Designing an antibody Fv against a PapC-like C-terminal domain

The binder covers a patch of strands and adjoining loops where nonpolar side chains lie among aspartates. This surface belongs to the target, a PapC-like C-terminal domain-containing protein from the Acinetobacter calcoaceticus/baumannii complex. All structures and binding outcomes here come from computation, not measurement.

Target sequence: MVDFGAHRVISGLVRIVDKNNMPLLPGYSVRINGQQDAVVGYDGEVFVPNLLRQNKLEVDLLDHGTCQINFTYESKQYSAKKLGPYVCQ

Starting antibody Fv: VH: EVQLVQSGAEVKKPGASVKVSCKASGYTSKYLLPHWVRQAPGQGLEWIGGIYPKYGTPFYRRKFQGRVTMTADTSTSTVYMELSSLRSEDTAVYYCARLNFLTGRFVYWGQGTLVTVSS VL: DVQVTQSPSSLSASVGDRVTITCRSSESIGEFFGRKPLSWYLHKPGKAPQLLIYEASTRASGVPDRFSGSGSGTDFTLTISSLQPEDFATYYCQQYRGLKVTFGQGTKVEIK

In silico complex, binder last:
């Protein structure tokens, strides 16, 4: 038994930029909502397989520390969404 | 299946520049980034840098910053590495390769290009 | 900069021997959110490097079972359980983190 309500899973592509509005480069590791791992793809896109109402993405920039994104998502559909861009701070 | 074919061997004098090309065929994944690695005689493998072809953005090992230029021509599926101010210690076999940035492994390698810098 | 050091630098062994090569990173590799981005390669003169192990312990396609990898943090190991004549080569570990690639200095394995 999981805490997913009625097996609803909503996915999204989250676009991430740096403070200069440039897409984050591919290859950085991302932790999604403290539990799931992802990687920054081309154009700063991160696939989030299970969007929550409140979402946190933490990006490991290694030598440059970390940055994060927090956003709220209100579900209307059970399909992939295109979100952002968000500045990783 | 990706095949990487590099330009032929070069002989250069100290102070000159060399530009090595690497053409890909059978290119199938956006998760593979071009990288360059060299091996000098009697030495180990040494990473030089890589490039994001879509952005034209290179990233270099600090040792080579200021002497290396990497470029990409996406219309021909070819990447280039130019090394300037050559010294005898730059004599090496230069490999182009493709790194999977999801797993951090080199998946495909070119045949290597011998660059000899005469003393 | 991260430094990666292999041990030993060279060794001589007989066919059938168990061979262990270690790879130590100056900084913890970590798990990159569940991944250990450390790879092992075999390199023979005149040929491009050949991937053996990636993500510390996953064998690449077509690599014989005698090759195995393990480790975490700063210390990683490649094991060849029963050395074969074709295993004469130089072996490299390779770390990947944040767009940076670092190779160990190599371990030359000679068949005696």
């Amino acid at each position: 038994m999981v805490d997913f309500g009625a097996h609803r899973v909503i996915s999204g592509l989250v676009r991430i930029v740096d403070k200069n509005n440039m897409p984050l480069l591919p290859g950085y590791s991302v932790r999604i909502n403290g539990q799931q791992d992802a990687v920054v793809g081309y154009d700063g896109e991160v696939f989030v397989p299970n969007l929550l109402r409140q979402n946190k993405l933490e990006v490991d920039l290694l030598d440059h520390g970390t940055c994060q994104i927090n956003f709220t998502y209100e579900s209307k559909q059970y399909s992939a969404k295109k979100l952002g861009p968000y500045v990783c701070q | 299946e990706v095949q990487l074919v590099q330009s032929g061997a070069e002989v250069k004098k100290p102070g000159a520049s060399v530009k090595v090309s690497c053409k890909a065929s059978g290119y199938t994944s956006k998760y593979l980034l071009p990288h360059w690695v060299r091996q000098a005689p009697g030495q180990g493998l040494e990473w030089i840098g890589g490039i994001y072809p879509k952005y034209g953005t290179p990233f270099y090992r600090r040792k080579f910053q200021g002497r290396v230029t990497m470029t990409a021509d996406t219309s021909t599926s070819t990447v280039y590495m130019e090394l300037s101010s050559l010294r005898s210690e730059d004599t090496a076999v230069y490999y182009c390769a493709r790194l999977n940035f999801l797993t951090g492994r080199f998946v495909y390698w070119g045949q290597g290009t011998l660059v000899t810098v005469s003393s | 900069d991260v430094q990666v050091t292999q041990s030993p630098s060279s060794l001589s062994a007989s066919v059938g021997d168990r061979v262990t090569i270690t790879c130590r990173s100056s900084e913890s590799i970590g798990e990159f959110f569940g991944r250990k981005p450390l790879s092992w390669y075999l390199h023979k003169p005149g040929k491009a490097p050949q991937l053996l192990i990636y993500e510390a312990s996953t064998r690449a396609s077509g690599v014989p079972d005698r090759f195995s990898g393990s480790g975490s943090g700063t210390d990683f190991t490649l094991t060849i359980s029963s050395l074969q004549p074709e295993d004469f080569a130089t072996y490299y570990c390779q770390q990947y983190r944040g767009l940076k690639v670092t190779f160990g200095q190599g371990t030359k394995v000679e068949i005696k």

Binder residues carry H: for the heavy chain or L: for the light chain, and target residues have no prefix. Numbering is sequential along each chain. Each candidate is made from, and compared with, the incumbent, the best design so far.

1. Is binding impaired by H:Y52F? Yes, it is predicted to be. In CDR-H2, H:Y52 rests against L25 and P26 and hydrogen bonds to the P26 backbone. Phenylalanine keeps the ring but lacks the hydroxyl, so the position may prefer a polar tip, although the candidate cannot be placed reliably enough to tell. The starting design remains the incumbent.

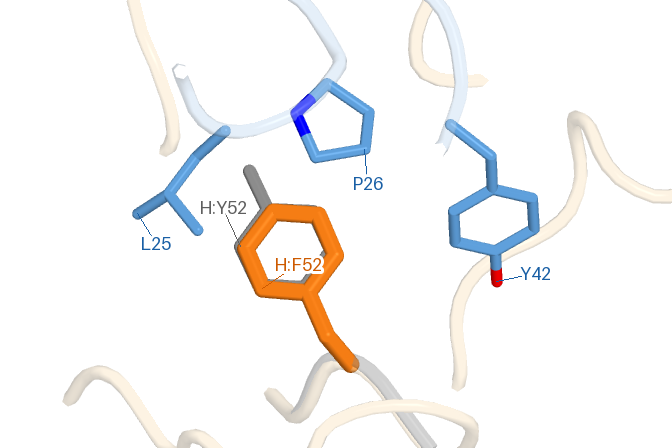
H:Y52F is overlaid on the earlier pose, with the old side chain gray, the new one orange and target residues L25, P26 and Y42 blue. These views use one predicted model apiece and draw its polar contacts as dashes; the text goes by what most predictions agree on, which may be fewer bonds.

2. Would L:G98Y hurt how this binder sticks to the target? Yes, it is predicted to hurt. L:G98 in CDR-L3 only grazes Y28 and L62, and with tyrosine no dependable binding arrangement emerges. A large ring may need more room than this spot offers. The substitution is dropped.

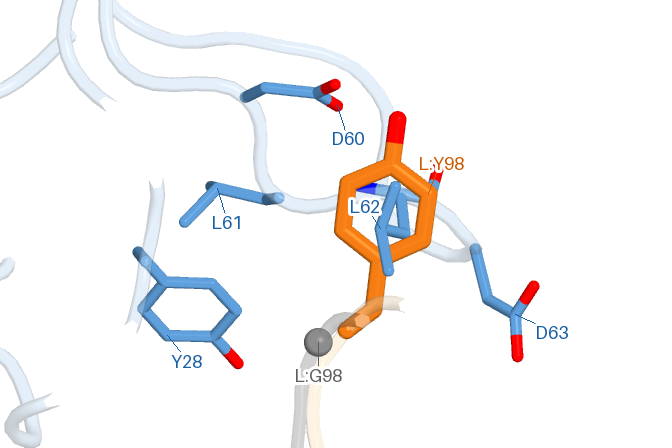
L:G98Y is overlaid on the earlier pose beside target Y28, L61 and L62.

3. If you tried H:Y52D, what outcome would you anticipate? A large predicted improvement. Aspartate still lies against P26 but gives up the L25 contact and the hydrogen bond. Nearby in CDR-H1, the backbones of H:Y31 and H:L32 gain hydrogen bonds to Y42, H:L33 meets P26, and H:K30 leaves Y42. A short, polar side chain may let that neighboring loop settle more favorably. This candidate becomes the incumbent.

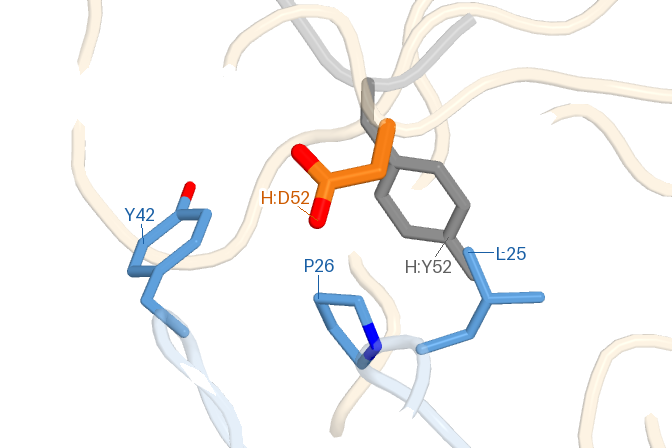
H:Y52D is shown with target L25, P26 and Y42.

4. Can you tell whether H:Y31W/L:E31K improves or worsens binding? Neither; the prediction is neutral. Tryptophan keeps the backbone hydrogen bond to Y42 and adds packing against it. The light-chain residue only brushes D37, whether negative or positive, which may be why reversing its charge brings no evident benefit. The incumbent stays.

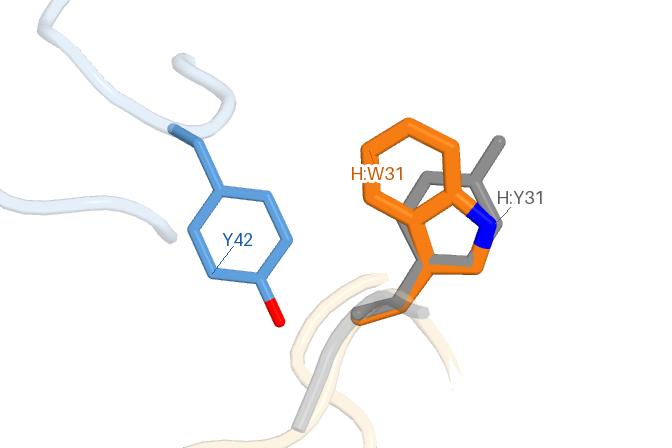
H:Y31W is shown beside target Y42.

5. In which direction does H:S29A/L:R97G shift affinity? Downward; predicted affinity drops sharply. Glycine removes the salt bridge from L:R97 to D60, and alanine loses the faint contact of H:S29 with Y42. Y42 also loses its hydrogen bonds to the CDR-H1 backbone and its packing with H:F101, though H:K30 returns to it. The missing salt bridge is a plausible cause, but neither substitution is tested alone. Both are discarded.

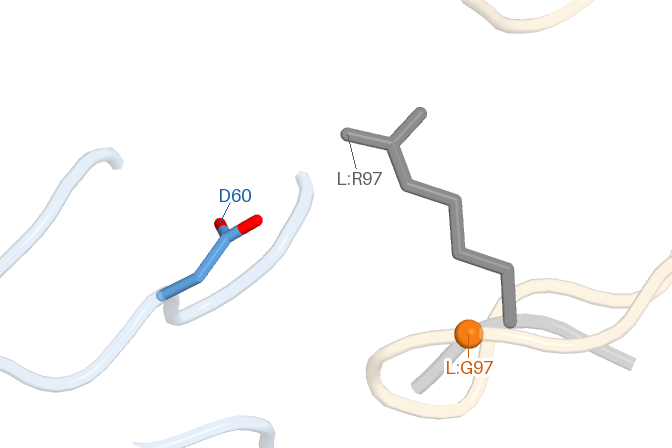
L:R97G is shown beside target D60.

6. Is binding impaired by L:F32R? Not at all; it is predicted to be enhanced. In CDR-L1, phenylalanine hardly reaches D37, whereas arginine hydrogen bonds to S29 and the G27 backbone and lies along V39. The backbone of L:F33 also gains a hydrogen bond to D37. A long side chain tipped with hydrogen bond donors seems to suit these exposed strands. This candidate is the new incumbent.

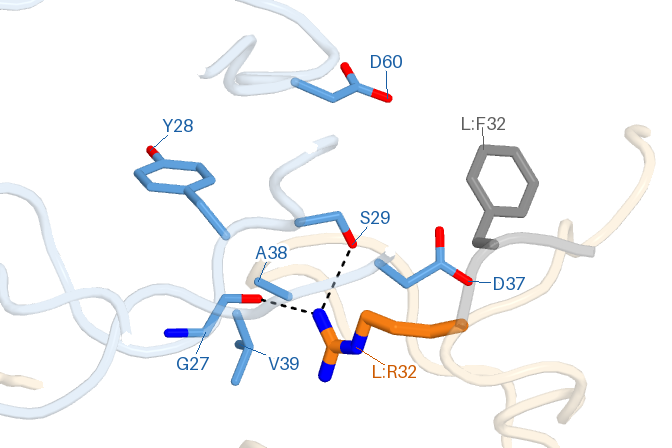
L:F32R is shown with target G27, S29, D37 and V39.

7. Would H:D52L hurt the binder's hold on the target? Yes, it is predicted to hurt badly. Leucine still contacts P26, but the binder shifts. H:L32 loses its backbone hydrogen bond to Y42, H:L33 moves from P26 to Y42, H:Y55 leaves M22, and L:E27 approaches the similarly charged D63. Together with the phenylalanine result, this suggests that a purely nonpolar side chain fits poorly here. H:D52 is kept.

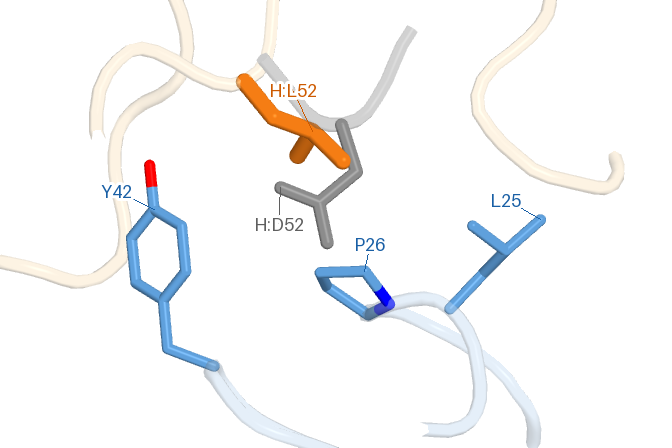
H:D52L is shown with target L25, P26 and Y42.

8. What would you anticipate from H:L33Y/L:F33K? A steep decline in predicted binding. Tyrosine preserves the heavy-chain contact with P26, but lysine loses the packing of L:F33 against D37 and A38 and its backbone hydrogen bond to D37. L:R32 ends up near the positive R31, and heavy-chain contacts are lost at Y42, P26 and G27. Removing the light-chain ring may be responsible, though the effects cannot be separated. The incumbent stands.

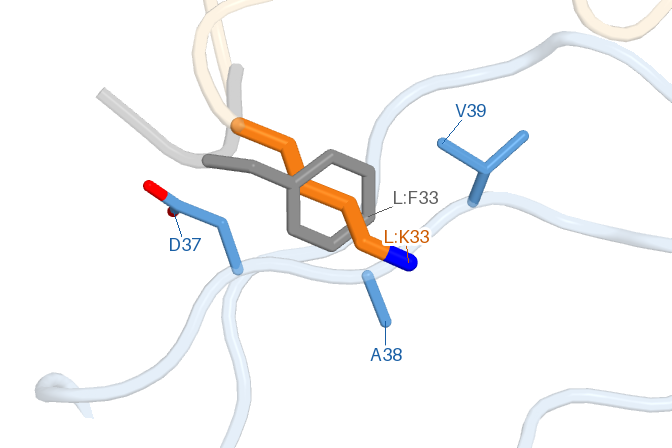
L:F33K is shown with target D37, A38 and V39.

9. Does H:F101L improve or worsen binding? It worsens predicted binding greatly. The ring of H:F101 in CDR-H3 lies across P26, G27, G41 and Y42, and the leucine candidate has no trustworthy placement. Glycines leave the target's backbone exposed, and a flat ring probably covers it better than a branched side chain can. Phenylalanine stays.

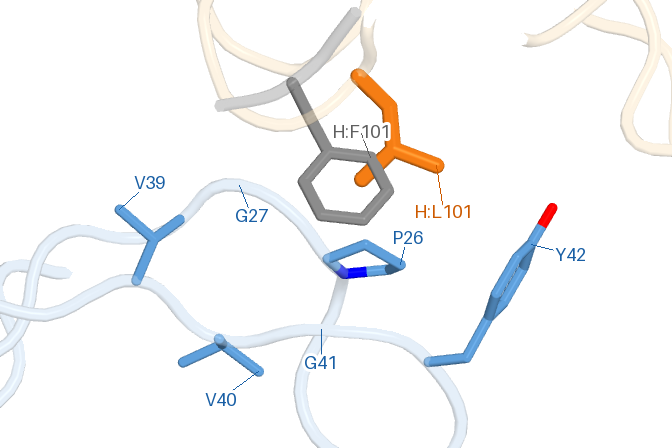
H:F101L is shown with target P26, G27, G41 and Y42.

10. Which way does L:P37G/L:G98A move affinity? Upward; affinity is predicted to rise. Neither L:P37 nor its replacement makes lasting contact with the target, but alanine nestles against Y28, L61 and L62, where glycine made little contact. H:D52 now reaches L25, L:V2 meets L62, and the L:D1 backbone hydrogen bonds to D63, while L:R32 lets go of G27, S29 and V39. The added methyl may fill a small hollow, and removing proline may let CDR-L1 rearrange, so neither earns sole credit. Both pass into the new incumbent.

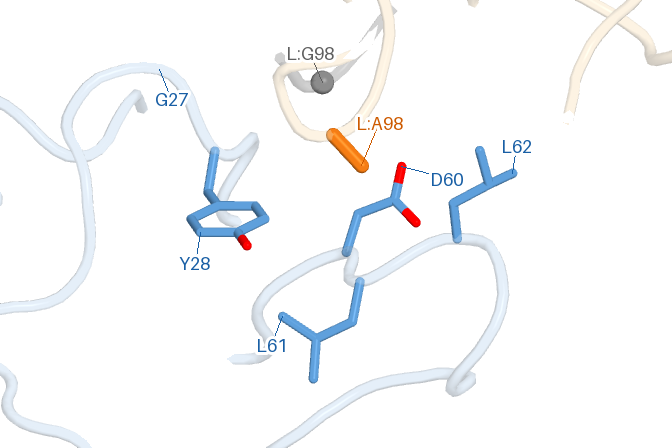
L:G98A is shown with target Y28, L61 and L62.

11. Is binding impaired by L:G34S? No, it is predicted to be preserved. Serine turns a glancing contact with D37 into a hydrogen bond, while L:D1 loses its bond to D63 and L:F33 its contact with V59. These changes may cancel, and an exposed hydrogen bond often gains little because it competes with water. The incumbent is unchanged.

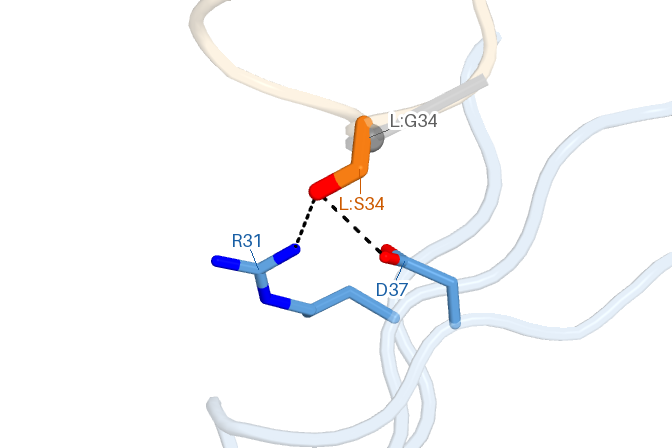
L:G34S is shown with target R31 and D37.

12. Would L:R32Y hurt how the binder sticks? No, no real effect is expected. In this incumbent, L:R32 forms a salt bridge with E58 and a backbone hydrogen bond to R31. Tyrosine keeps only the backbone bond, suggesting that the salt bridge adds little in the present arrangement. Arginine is retained.

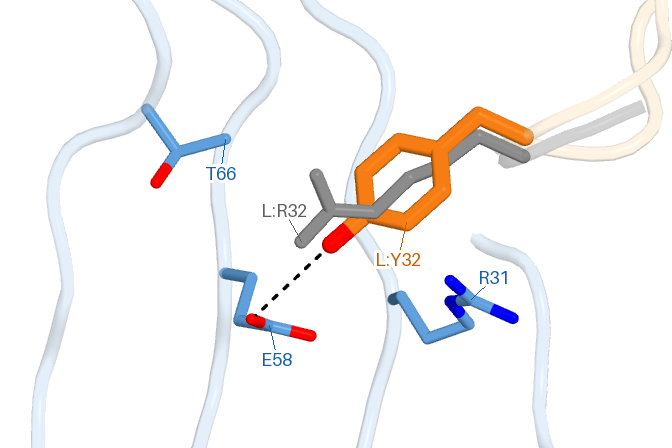
L:R32Y is shown with target R31, E58 and T66.

13. If you tried H:L32N/L:L99Y, what would you expect? A large decline in predicted binding. H:L32 bonds to Y42 through its backbone, and L:L99 fits against L25, G27 and Y28. Tyrosine might crowd that nonpolar patch, or asparagine might unsettle CDR-H1, but the modelled complex is too uncertain to show either. Neither is carried forward.

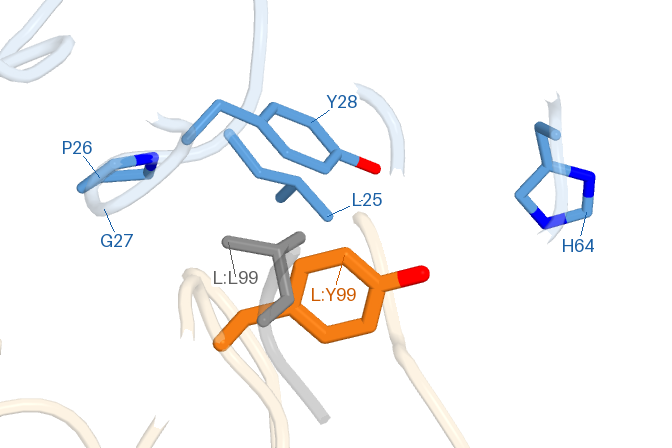
L:L99Y is shown with target L25, G27 and Y28.

14. Can you tell whether H:F101L improves or worsens binding in the present incumbent? It worsens it, again by a wide predicted margin. Phenylalanine still covers P26, G27, G41 and Y42, and leucine again leaves the binder's placement uncertain. The intervening light-chain changes apparently cannot make up for the ring, which stays.

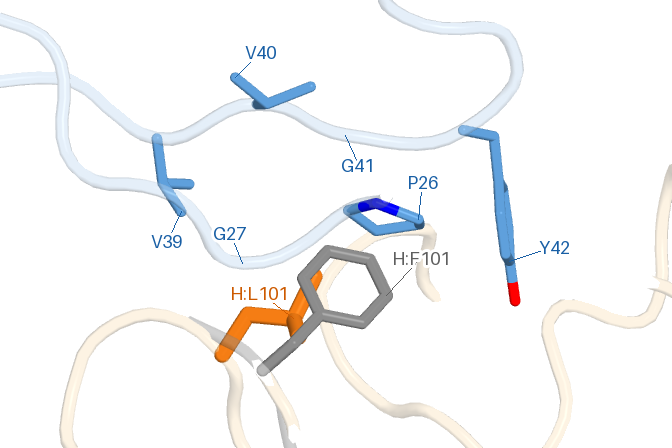
H:F101L is shown with target P26, G27, V39, G41 and Y42.

15. In which direction does L:Y96F shift affinity? Neither; predicted affinity is about the same. Tyrosine skims P26 and G27, and phenylalanine skims only G27. The hydroxyl appears to contribute little at this marginal contact. The incumbent holds.

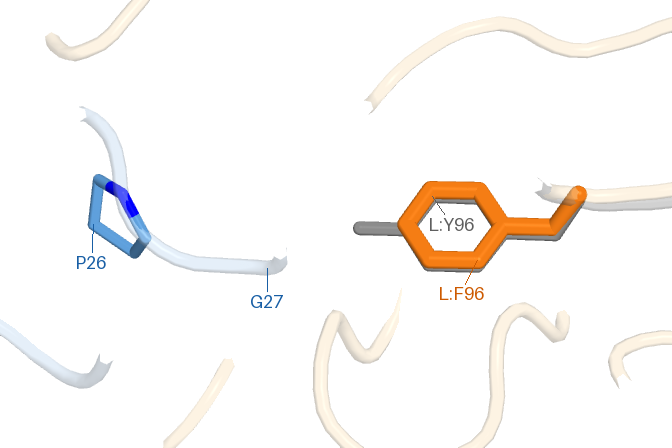
L:Y96F is shown with target P26 and G27.

16. Is binding impaired by H:Y55F/L:A98T? Yes, severely, according to the prediction. Phenylalanine stays against P23 and D43 but loses the hydrogen bond to D43 and the M22 contact. Threonine keeps Y28 and L62 but loses L61. H:D52 also parts from L25 and L:V2 from L62, and the L:D1 bond to D63 disappears. The missing hydroxyl, the bulkier threonine or both could be responsible. The pair is dropped.

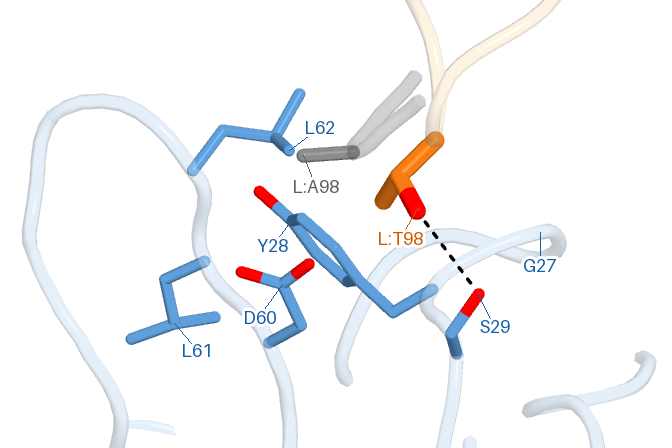
L:A98T is shown with target Y28, L61 and L62.

The best design overall is candidate 10, which carries H:Y52D/L:F32R/L:P37G/L:G98A. It is predicted to bind far better than the starting design, and its interface is modelled with confidence.

Final sequence: VH: EVQLVQSGAEVKKPGASVKVSCKASGYTSKYLLPHWVRQAPGQGLEWIGGIDPKYGTPFYRRKFQGRVTMTADTSTSTVYMELSSLRSEDTAVYYCARLNFLTGRFVYWGQGTLVTVSS VL: DVQVTQSPSSLSASVGDRVTITCRSSESIGERFGRKGLSWYLHKPGKAPQLLIYEASTRASGVPDRFSGSGSGTDFTLTISSLQPEDFATYYCQQYRALKVTFGQGTKVEIK

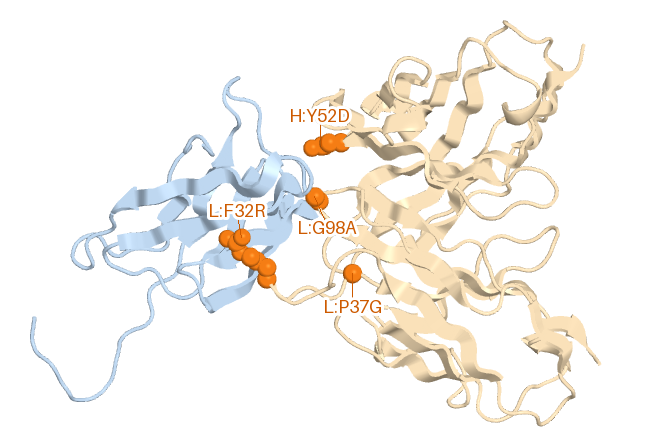
The final complex has the target in pale blue, the binder in pale orange and the side chains that differ from the start as orange spheres.

On the heavy chain, the predictions favor an aromatic ring at H:101 over P26, G27, G41 and Y42. They favor a short, polar aspartate at H:52, accompanied by CDR-H1 backbone hydrogen bonds to Y42. D43 is met by a salt bridge from H:K54 and a hydrogen bond from H:Y55, though neither is tested alone.

On the light chain, the favored design sets a small alanine at L:98 and leucine at L:99 against the nonpolar patch around Y28, flanked by positive L:R97 and L:K100 paired with D60 and D63. L:F33 spreads across the strands around V30 and V59, and L:R35 holds G27, S29 and V39, the site L:R32 once occupied. In that arrangement, L:32, L:34 and L:96 tolerate the substitutions tried.

The predictions argue most directly against leucine at H:101, phenylalanine or leucine at H:52, and a bulky ring at L:98. Paired substitutions also suggest caution about removing the charge of L:R97, the ring of L:F33 or the hydroxyl of H:Y55, and about enlarging L:L99.